Scientist: The binder covers a patch of bacterial ribosomal protein uL29 where the short helical stretches near the N-terminus lie beside the end of a later helix and its trailing loop. The binder is an antibody Fv.

The target sequence is: MKPFELRELSDAELLKRIQEEEESLSNLRFQKVLSQLENPMKLRLIRKDIARMRTILRERQLKSAPEKKGAQTAAPEGASPNPSK

The starting Fv is: VH: DVQLQESGPSLVKPSQTLSLTCSVTGDSITRYRQSWIRKFPGNRLEYMGYVLSTGSTYYNPSLKSRISITRDTSKNQYYLDLNSVTTEDTATYYCANNQDGYWGQGTLVTVSA VL: DIVLTQSPATLSVTPGNSVSLSCRASQSVGYSLHWYQQKSHESPRLLIKYTRQLLSGIPSRFSGSGSGTDFTLSINSVETEDFGMYFCQQRFDSSFTFGGGTKLEIK

Structure prediction before any mutation:
Amino acid sequence: MKPFELRELSDAELLKRIQEEEESLSNLRFQKVLSQLENPMKLRLIRKDIARMRTILRERQLKSAPEKKGAQTAAPEGASPNPSK
Amino acid sequence: DVQLQESGPSLVKPSQTLSLTCSVTGDSITRYRQSWIRKFPGNRLEYMGYVLSTGSTYYNPSLKSRISITRDTSKNQYYLDLNSVTTEDTATYYCANNQDGYWGQGTLVTVSA
Amino acid sequence: DIVLTQSPATLSVTPGNSVSLSCRASQSVGYSLHWYQQKSHESPRLLIKYTRQLLSGIPSRFSGSGSGTDFTLSINSVETEDFGMYFCQQRFDSSFTFGGGTKLEIK
Repeated sequence: MKPFELRELSDAELLKRIQEEEESLSNLRFQKVLSQLENPMKLRLIRKDIARMRTILRERQLKSAPEKKGAQTAAPEGASPNPSK
Repeated sequence: DVQLQESGPSLVKPSQTLSLTCSVTGDSITRYRQSWIRKFPGNRLEYMGYVLSTGSTYYNPSLKSRISITRDTSKNQYYLDLNSVTTEDTATYYCANNQDGYWGQGTLVTVSA
Repeated sequence: DIVLTQSPATLSVTPGNSVSLSCRASQSVGYSLHWYQQKSHESPRLLIKYTRQLLSGIPSRFSGSGSGTDFTLSINSVETEDFGMYFCQQRFDSSFTFGGGTKLEIK
């Protein structure tokens, strides 16, 4: 699948597809050990798809990168500071 | 500039099919997920379903037997059909491209005898 | 069947003060929690995707935090144009469920 098509999928769908592709990869690696793999490009294609999906999931995760402001959390419960302006 | 606009009837009788059109300008509907969302009286939002860039669809399970989302790529339009409507389907209906956060203006559809 | 619960239902604030809006999920959604604003007579506007990623054109006074089941939208120094409805949405599974909303109104 093209990267833009994968980006439309939910996290749950991407995780499910990664699991399915990892099972396929394991099966093909076993076939290769037995010299039964007819098309070695299948291993490369599956690895490429897994890598794309994992990259998309990583991009969806937040990177903690404060912009020099200090605390990133809300004020403590029960506190309502009034910023001076 | 991507623009979306809903069109269709504002009044539908119970048991009929609600049919809406989303017309898109400024980009192809085949590039992004195209969605239908509705807002009920009382400010509750419901994600009805979508069509992916590949043409595959997802429907909310609460609507799955009644909903169909289709598209016509030559007209750059996509469609909502909601069968067997009741007064509980009265809502403002939006089409959206949620990847970029573009939404139509919304169209109020009232289901009444 | 992911349910999102927003609190409070209504939040009254004087412009210039800071606020935090809560969204809680019935099960973990990882970081796949998004925030929308809807002003009167307008369509919803996506403010934040994936917990804390601010969309282009959204003022830096908006920020998001959290993970898993507990999420917060914070508005530092509320301005008059910020009053309206705020919705959270999960995109962890394909149902893309919305929360019930928080109304931010002038005190």

How should I read the comparisons?

Colleague: Every structure and every change in binding is a computer prediction, not a measurement. Each candidate is built on the reference, the best design so far, and compared with it. H: and L: mark the binder's heavy and light chains, each numbered sequentially; residues without a prefix belong to the target.

Scientist: What happens with L:Y31N and L:R52S, in CDR-L1 and CDR-L2?

Colleague: The candidate ranks level with the reference, so neither is kept. L:Asn31 rests against Gln61, as the tyrosine does, and adds a hydrogen bond to the Arg60 backbone. L:Ser52 bonds to the backbone of Lys63, which the arginine only grazes, and L:Gln53 engages Leu62 and Ser64. But the binder shifts, breaking the bonds from L:Ser32 to Asp11 and L:Ser94 to Ser10. Gains and losses may cancel.

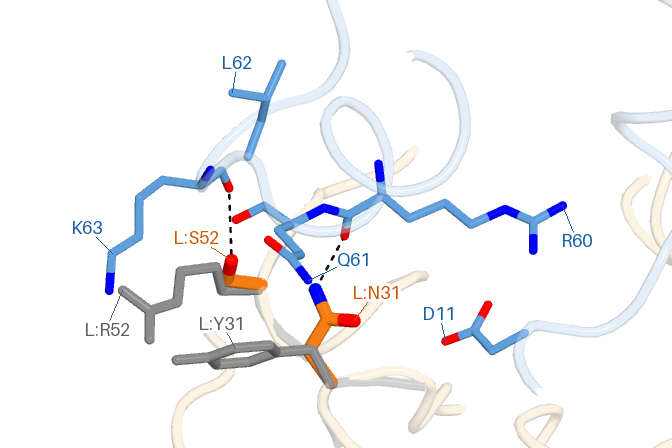
L:Y31N and L:R52S near Arg60, Gln61 and Lys63, with old side chains gray, new ones orange and target residues blue. Throughout, dashed lines are the polar contacts of just the one model drawn; the discussion ignores those that don't recur across predictions.

Scientist: And L:Y50R with L:R52K, both in CDR-L2?

Colleague: That ranks far lower, with no reliable binding position. In the reference, L:Tyr50 lies against Arg60 and hydrogen-bonds to it. An arginine there might repel Arg60, though the lysine could share the blame.

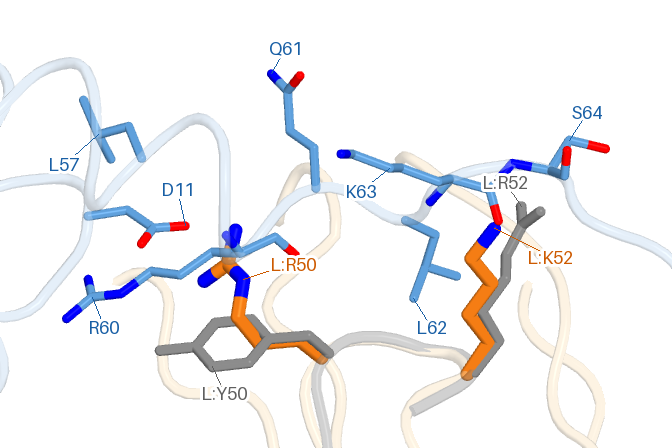
L:Y50R and L:R52K laid onto the reference pose, near Arg60, Lys63 and Ser64.

Scientist: What about H:T30L, in CDR-H1?

Colleague: It comes out behind in the prediction, and its placement is uncertain. H:Thr30 has no consistent contact with the target, so contacts don't explain the drop.

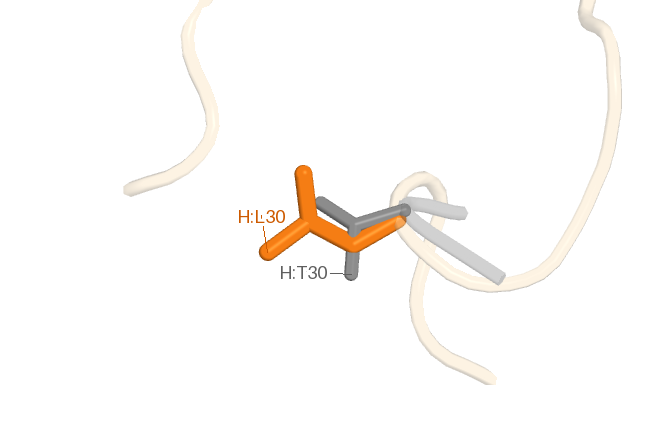
H:T30L, with no target residue close enough to draw.

Scientist: How does L:F92L fare, in CDR-L3?

Colleague: It is expected to be a much weaker binder, and no dependable pose emerges. L:Phe92 sits against Asp11 and Ala12 and forms backbone-to-backbone hydrogen bonds with them. Leucine has the same backbone groups, so the ring's broader surface probably helps hold them in place.

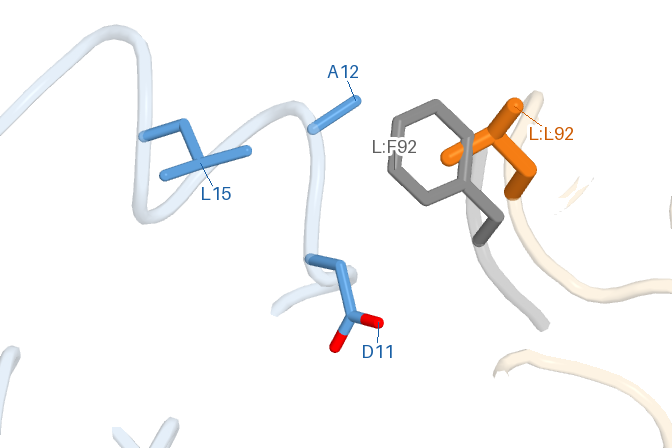
L:F92L laid onto the reference pose, near Asp11, Ala12 and Leu15.

Scientist: Suppose CDR-L2 takes L:Y50D and L:Q53N.

Colleague: The pair ranks far lower and has no convincing pose. Aspartate could in principle pair with Arg60, but it lacks the tyrosine's reach and flat face. L:Gln53, which skims Glu59 and Arg60, is shortened too, so the cause is unresolved.

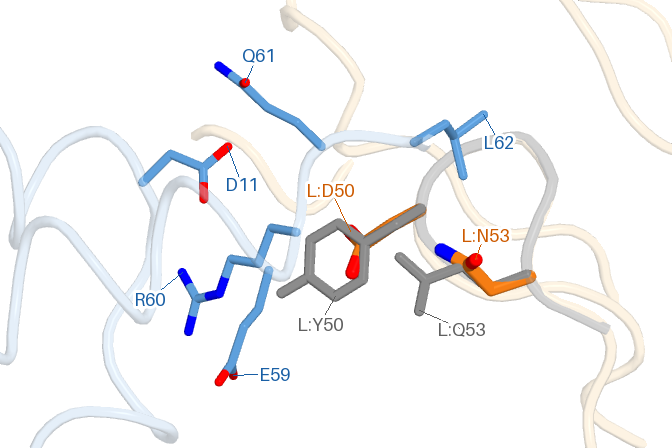
L:Y50D and L:Q53N laid onto the reference pose, near Glu59, Arg60 and Leu62.

Scientist: What does L:R52S do alone?

Colleague: It ranks higher and becomes the reference. Where arginine only brushes Lys63 and Ser64, serine nestles against Lys63 and bonds to its backbone. The binder shifts, and L:Gln53 gains a bond to the Leu62 backbone and contact with Ser64 and Ala65. A small, uncharged side chain plausibly lets this lysine-bearing loop come closer. The Asp11 and Ser10 bonds survive, suggesting that L:Y31N offset the benefit earlier.

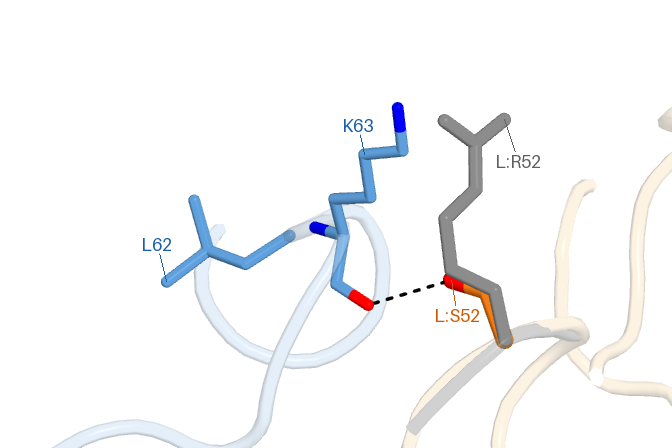
L:R52S near Leu62 and Lys63, with the old binder laid onto the new pose.

Scientist: How about H:L52R in CDR-H2 with L:D93T in CDR-L3?

Colleague: The prediction is essentially a tie, and the reference stays. The leucine's contact with Glu8 gives way to an arginine salt bridge with Glu13, which L:Ser94 also bonds to in the shifted pose. L:Thr93, like the aspartate, only skims Ser10 and Ala12. An exposed salt bridge may barely repay the cost of displacing water.

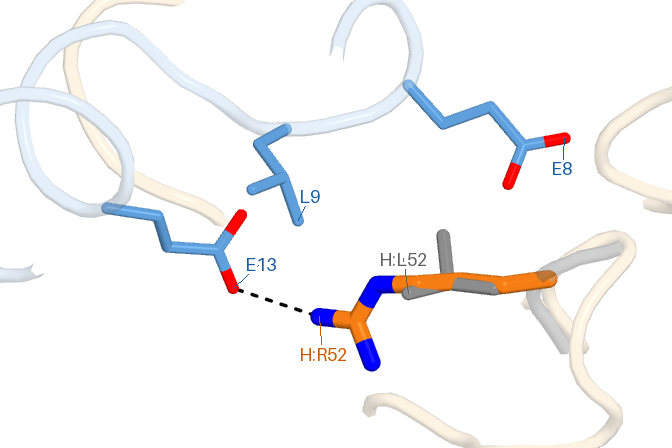
H:L52R near Glu8, Leu9 and Glu13.

Scientist: And L:Y31F with L:S32W, in CDR-L1?

Colleague: They come out far behind in the prediction, with no settled pose. Phenylalanine keeps the ring that meets Gln61, whereas tryptophan replaces the small hydroxyl bonded to Asp11 with considerable bulk. Crowding at L:32 seems the likelier cause, but this pair can't establish it.

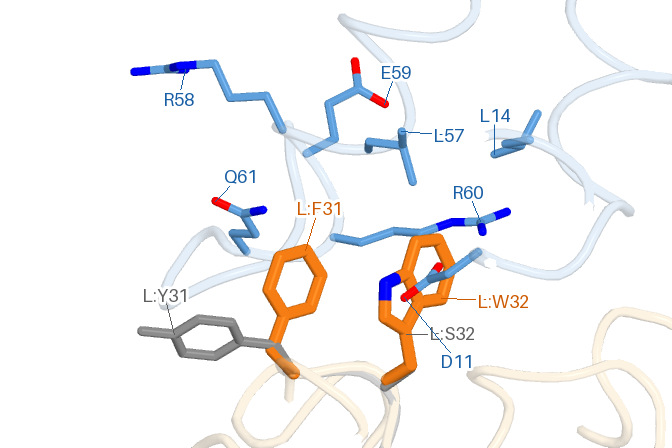
L:Y31F and L:S32W laid onto the reference pose, near Asp11, Arg60 and Gln61.

Scientist: What comes of H:S53D, in CDR-H2, with L:Y50I?

Colleague: A much weaker binder is expected, and it can't be placed reliably. H:Ser53 bonds to Glu8 through backbone and side chain, and aspartate would set one negative charge against another. Isoleucine, meanwhile, can't reproduce the tyrosine's hydrogen bond to Arg60. Either could be responsible.

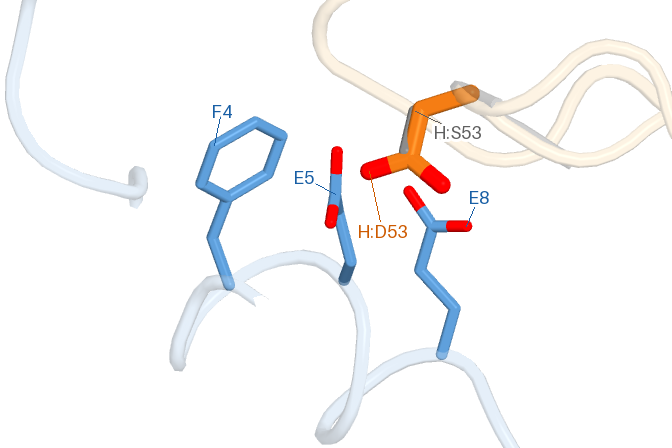
H:S53D laid onto the reference pose, near Phe4, Glu5 and Glu8.

Scientist: Does H:L52F change anything?

Colleague: Its rank is about the same, so leucine stays. The ring keeps the contact with Glu8 and reaches Leu9 as the pose adjusts. The position apparently has room for a larger side chain without rewarding it.

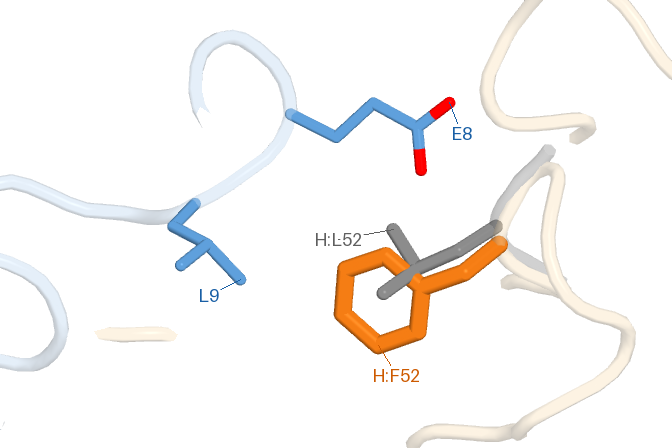
H:L52F near Glu8 and Leu9, with the old binder laid onto the new pose.

Scientist: What about L:Y31T together with L:R91S, in CDR-L3?

Colleague: This candidate comes out ahead in the prediction, and both substitutions enter the reference. With some repositioning, L:Thr31 keeps the Gln61 contact and adds a bond to the Arg60 backbone. L:Ser91 only grazes Ser10 and Asp11, as the arginine does. The new bond may help, but asparagine makes it too without a net gain, and removing the arginine could matter.

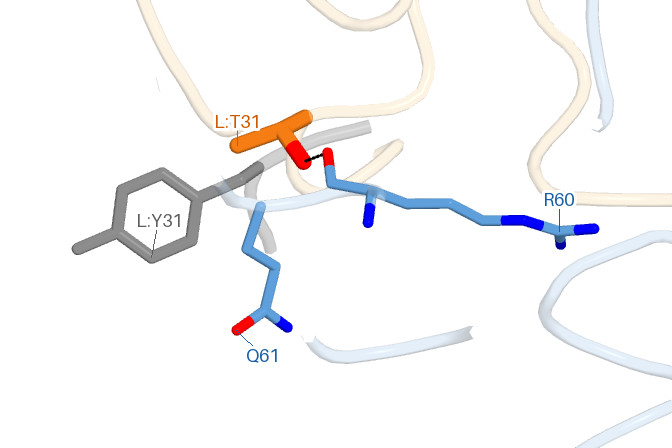
L:Y31T near Arg60 and Gln61.

Scientist: How do L:Q53L and L:D93H compare?

Colleague: They rank far lower, with no trustworthy pose. In the current reference, L:Gln53 bonds to the backbones of Glu59 and Leu62 and lies against Ser64 and Ala65. Leucine's side chain can't hydrogen-bond, which is a plausible cause, although histidine also adds bulk near Ser10 and Ala12.

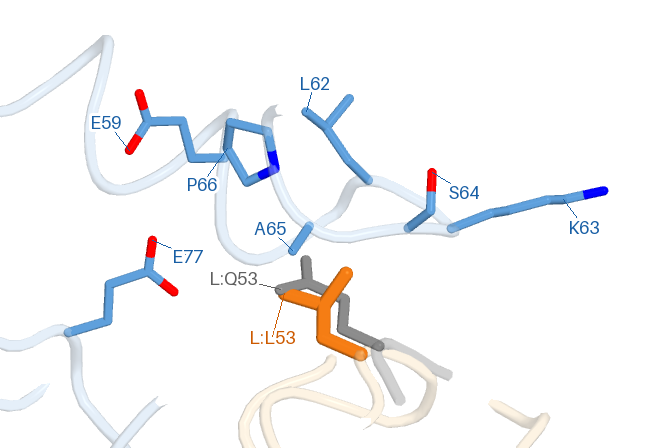
L:Q53L laid onto the reference pose, near Glu59, Leu62, Ser64 and Ala65.

Scientist: And L:T31S?

Colleague: It ranks alongside the reference, which keeps threonine. The pose shifts, and serine retains the Arg60 backbone bond while losing the Gln61 contact. Threonine's methyl group therefore seems to contribute little.

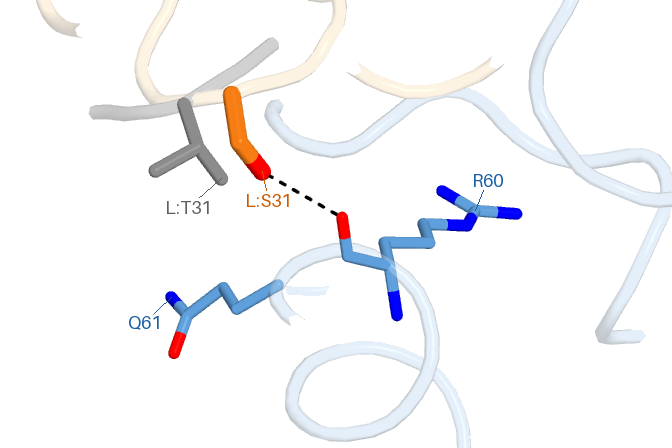
L:T31S near Arg60 and Gln61.

Scientist: What does L:S32R do, next door?

Colleague: It falls far behind in the prediction and finds no clear pose. Serine hydrogen-bonds to Asp11, and arginine might seem a natural partner for that acid. But it is much longer and would lie near Arg60. Together with the tryptophan candidate, this suggests a tight space.

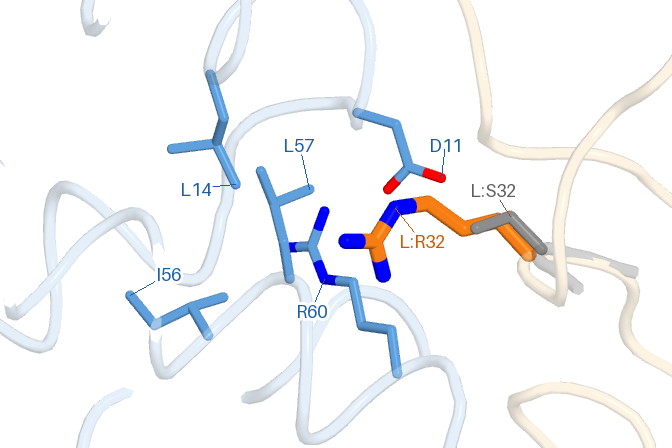
L:S32R laid onto the reference pose, near Asp11, Leu14 and Arg60.

Scientist: How about H:L52D with H:Y102Q, in CDR-H3?

Colleague: Expect a much weaker binder; the predicted placement is unreliable. Aspartate puts a negative charge where leucine touches Glu8, and repulsion would fit the tolerance for arginine and phenylalanine there. H:Tyr102 has no lasting target contact, but an indirect effect remains possible.

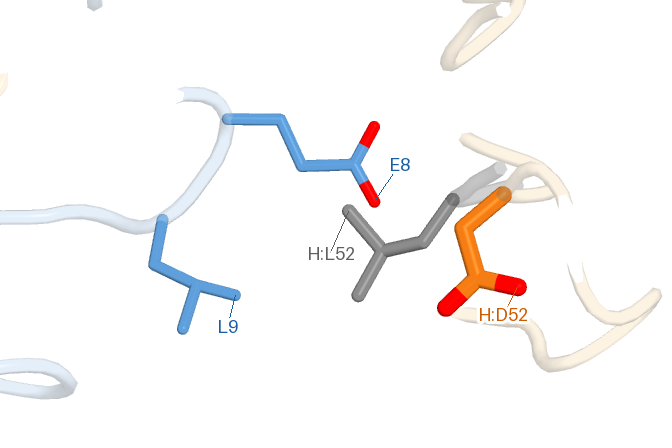
H:L52D laid onto the reference pose, near Glu8 and Leu9.

Scientist: And H:R33Q, in CDR-H1, with L:Y50W?

Colleague: That combination ranks far lower, again without a credible pose. H:Arg33 bonds to the side chain and backbone of Glu8, and glutamine removes its length and positive charge. Tryptophan keeps a ring near Arg60 but is larger and lacks the hydroxyl. The two effects can't be separated.

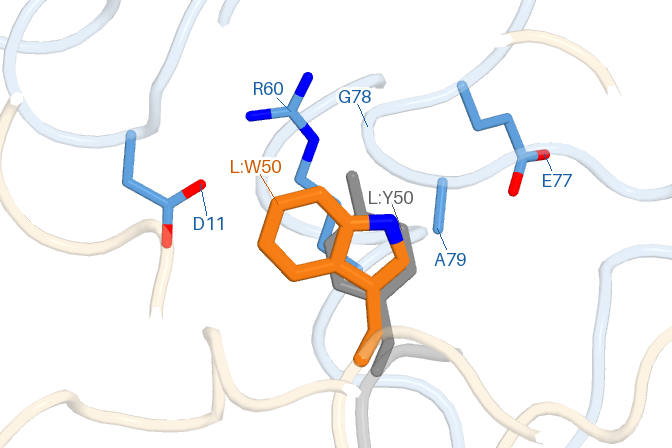
L:Y50W laid onto the reference pose, near Asp11 and Arg60.

Scientist: What of L:Y50Q with L:L55R, also in CDR-L2?

Colleague: The prediction puts it far behind. L:Gln50 still touches Arg60 but lacks the hydrogen bond, while neither residue at L:55 holds a target contact. As the binder moves, L:Thr31 leaves Gln61, and L:Gln53 loses its Glu59 bond and Ala65 contact. The tyrosine may brace its neighbors, though the added arginine could also disturb them.

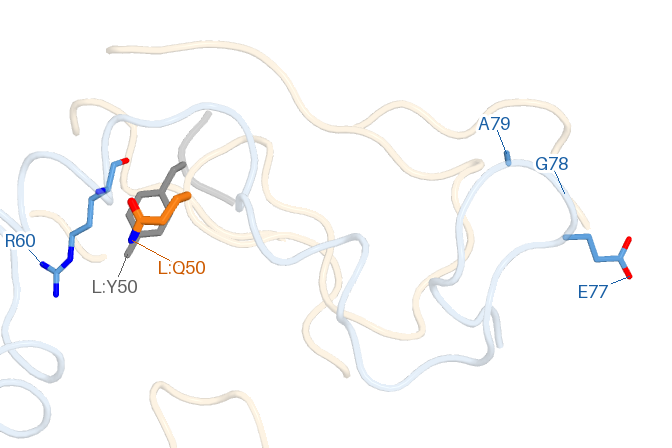
L:Y50Q near Arg60, Glu77, Gly78 and Ala79.

Scientist: And H:Y58H, in CDR-H2, with L:D93T?

Colleague: This ranks higher, and both are kept. Neither tyrosine nor histidine at H:58 contacts the target consistently, and L:93 still only skims Ser10 and Ala12. The pose shifts, but these contacts don't explain the gain. L:D93T also appears in a tied candidate, and neither substitution is tested alone.

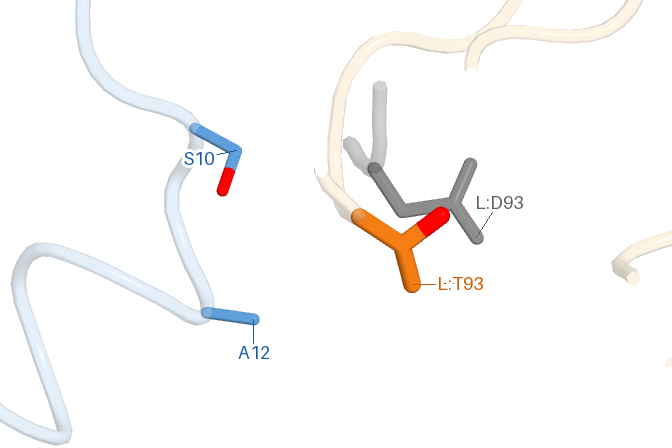
L:D93T near Ser10 and Ala12.

Scientist: Which design is best overall?

Colleague: That one, carrying H:Y58H, L:Y31T, L:R52S, L:R91S and L:D93T. It is expected to be a much stronger binder than the start, although its predicted interface is only moderately certain.

Its sequence is: VH: DVQLQESGPSLVKPSQTLSLTCSVTGDSITRYRQSWIRKFPGNRLEYMGYVLSTGSTHYNPSLKSRISITRDTSKNQYYLDLNSVTTEDTATYYCANNQDGYWGQGTLVTVSA VL: DIVLTQSPATLSVTPGNSVSLSCRASQSVGTSLHWYQQKSHESPRLLIKYTSQLLSGIPSRFSGSGSGTDFTLSINSVETEDFGMYFCQQSFTSSFTFGGGTKLEIK

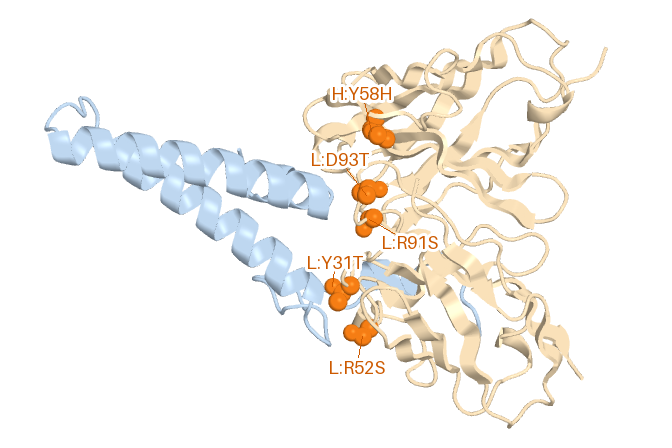
The whole final complex, with the target pale blue, the binder pale orange and side chains that differ from the start as orange spheres.

Scientist: So what does this target want from a binder?

Colleague: Near the N-terminus, the predictions favor H:Arg33 and H:Ser53 bonding to Glu8, with H:Leu52 alongside and H:Gln99 reaching the Arg7 backbone. They favor the L:Phe92 ring against Asp11, with its backbone bonded to Asp11 and Ala12, and small hydroxyls at L:32 for Asp11 and L:94 for Ser10.

From Glu59 to Ala65, they favor L:Tyr50 against Arg60 and uncharged polar groups that meet the target's backbone: threonine or serine at L:31, serine at L:52 and glutamine at L:53.

They disfavor leucine at L:92 and arginine at L:32. On the less certain evidence of paired substitutions, they also discourage tryptophan at L:32, acids beside Glu8, and replacing H:Arg33, L:Tyr50 or L:Gln53.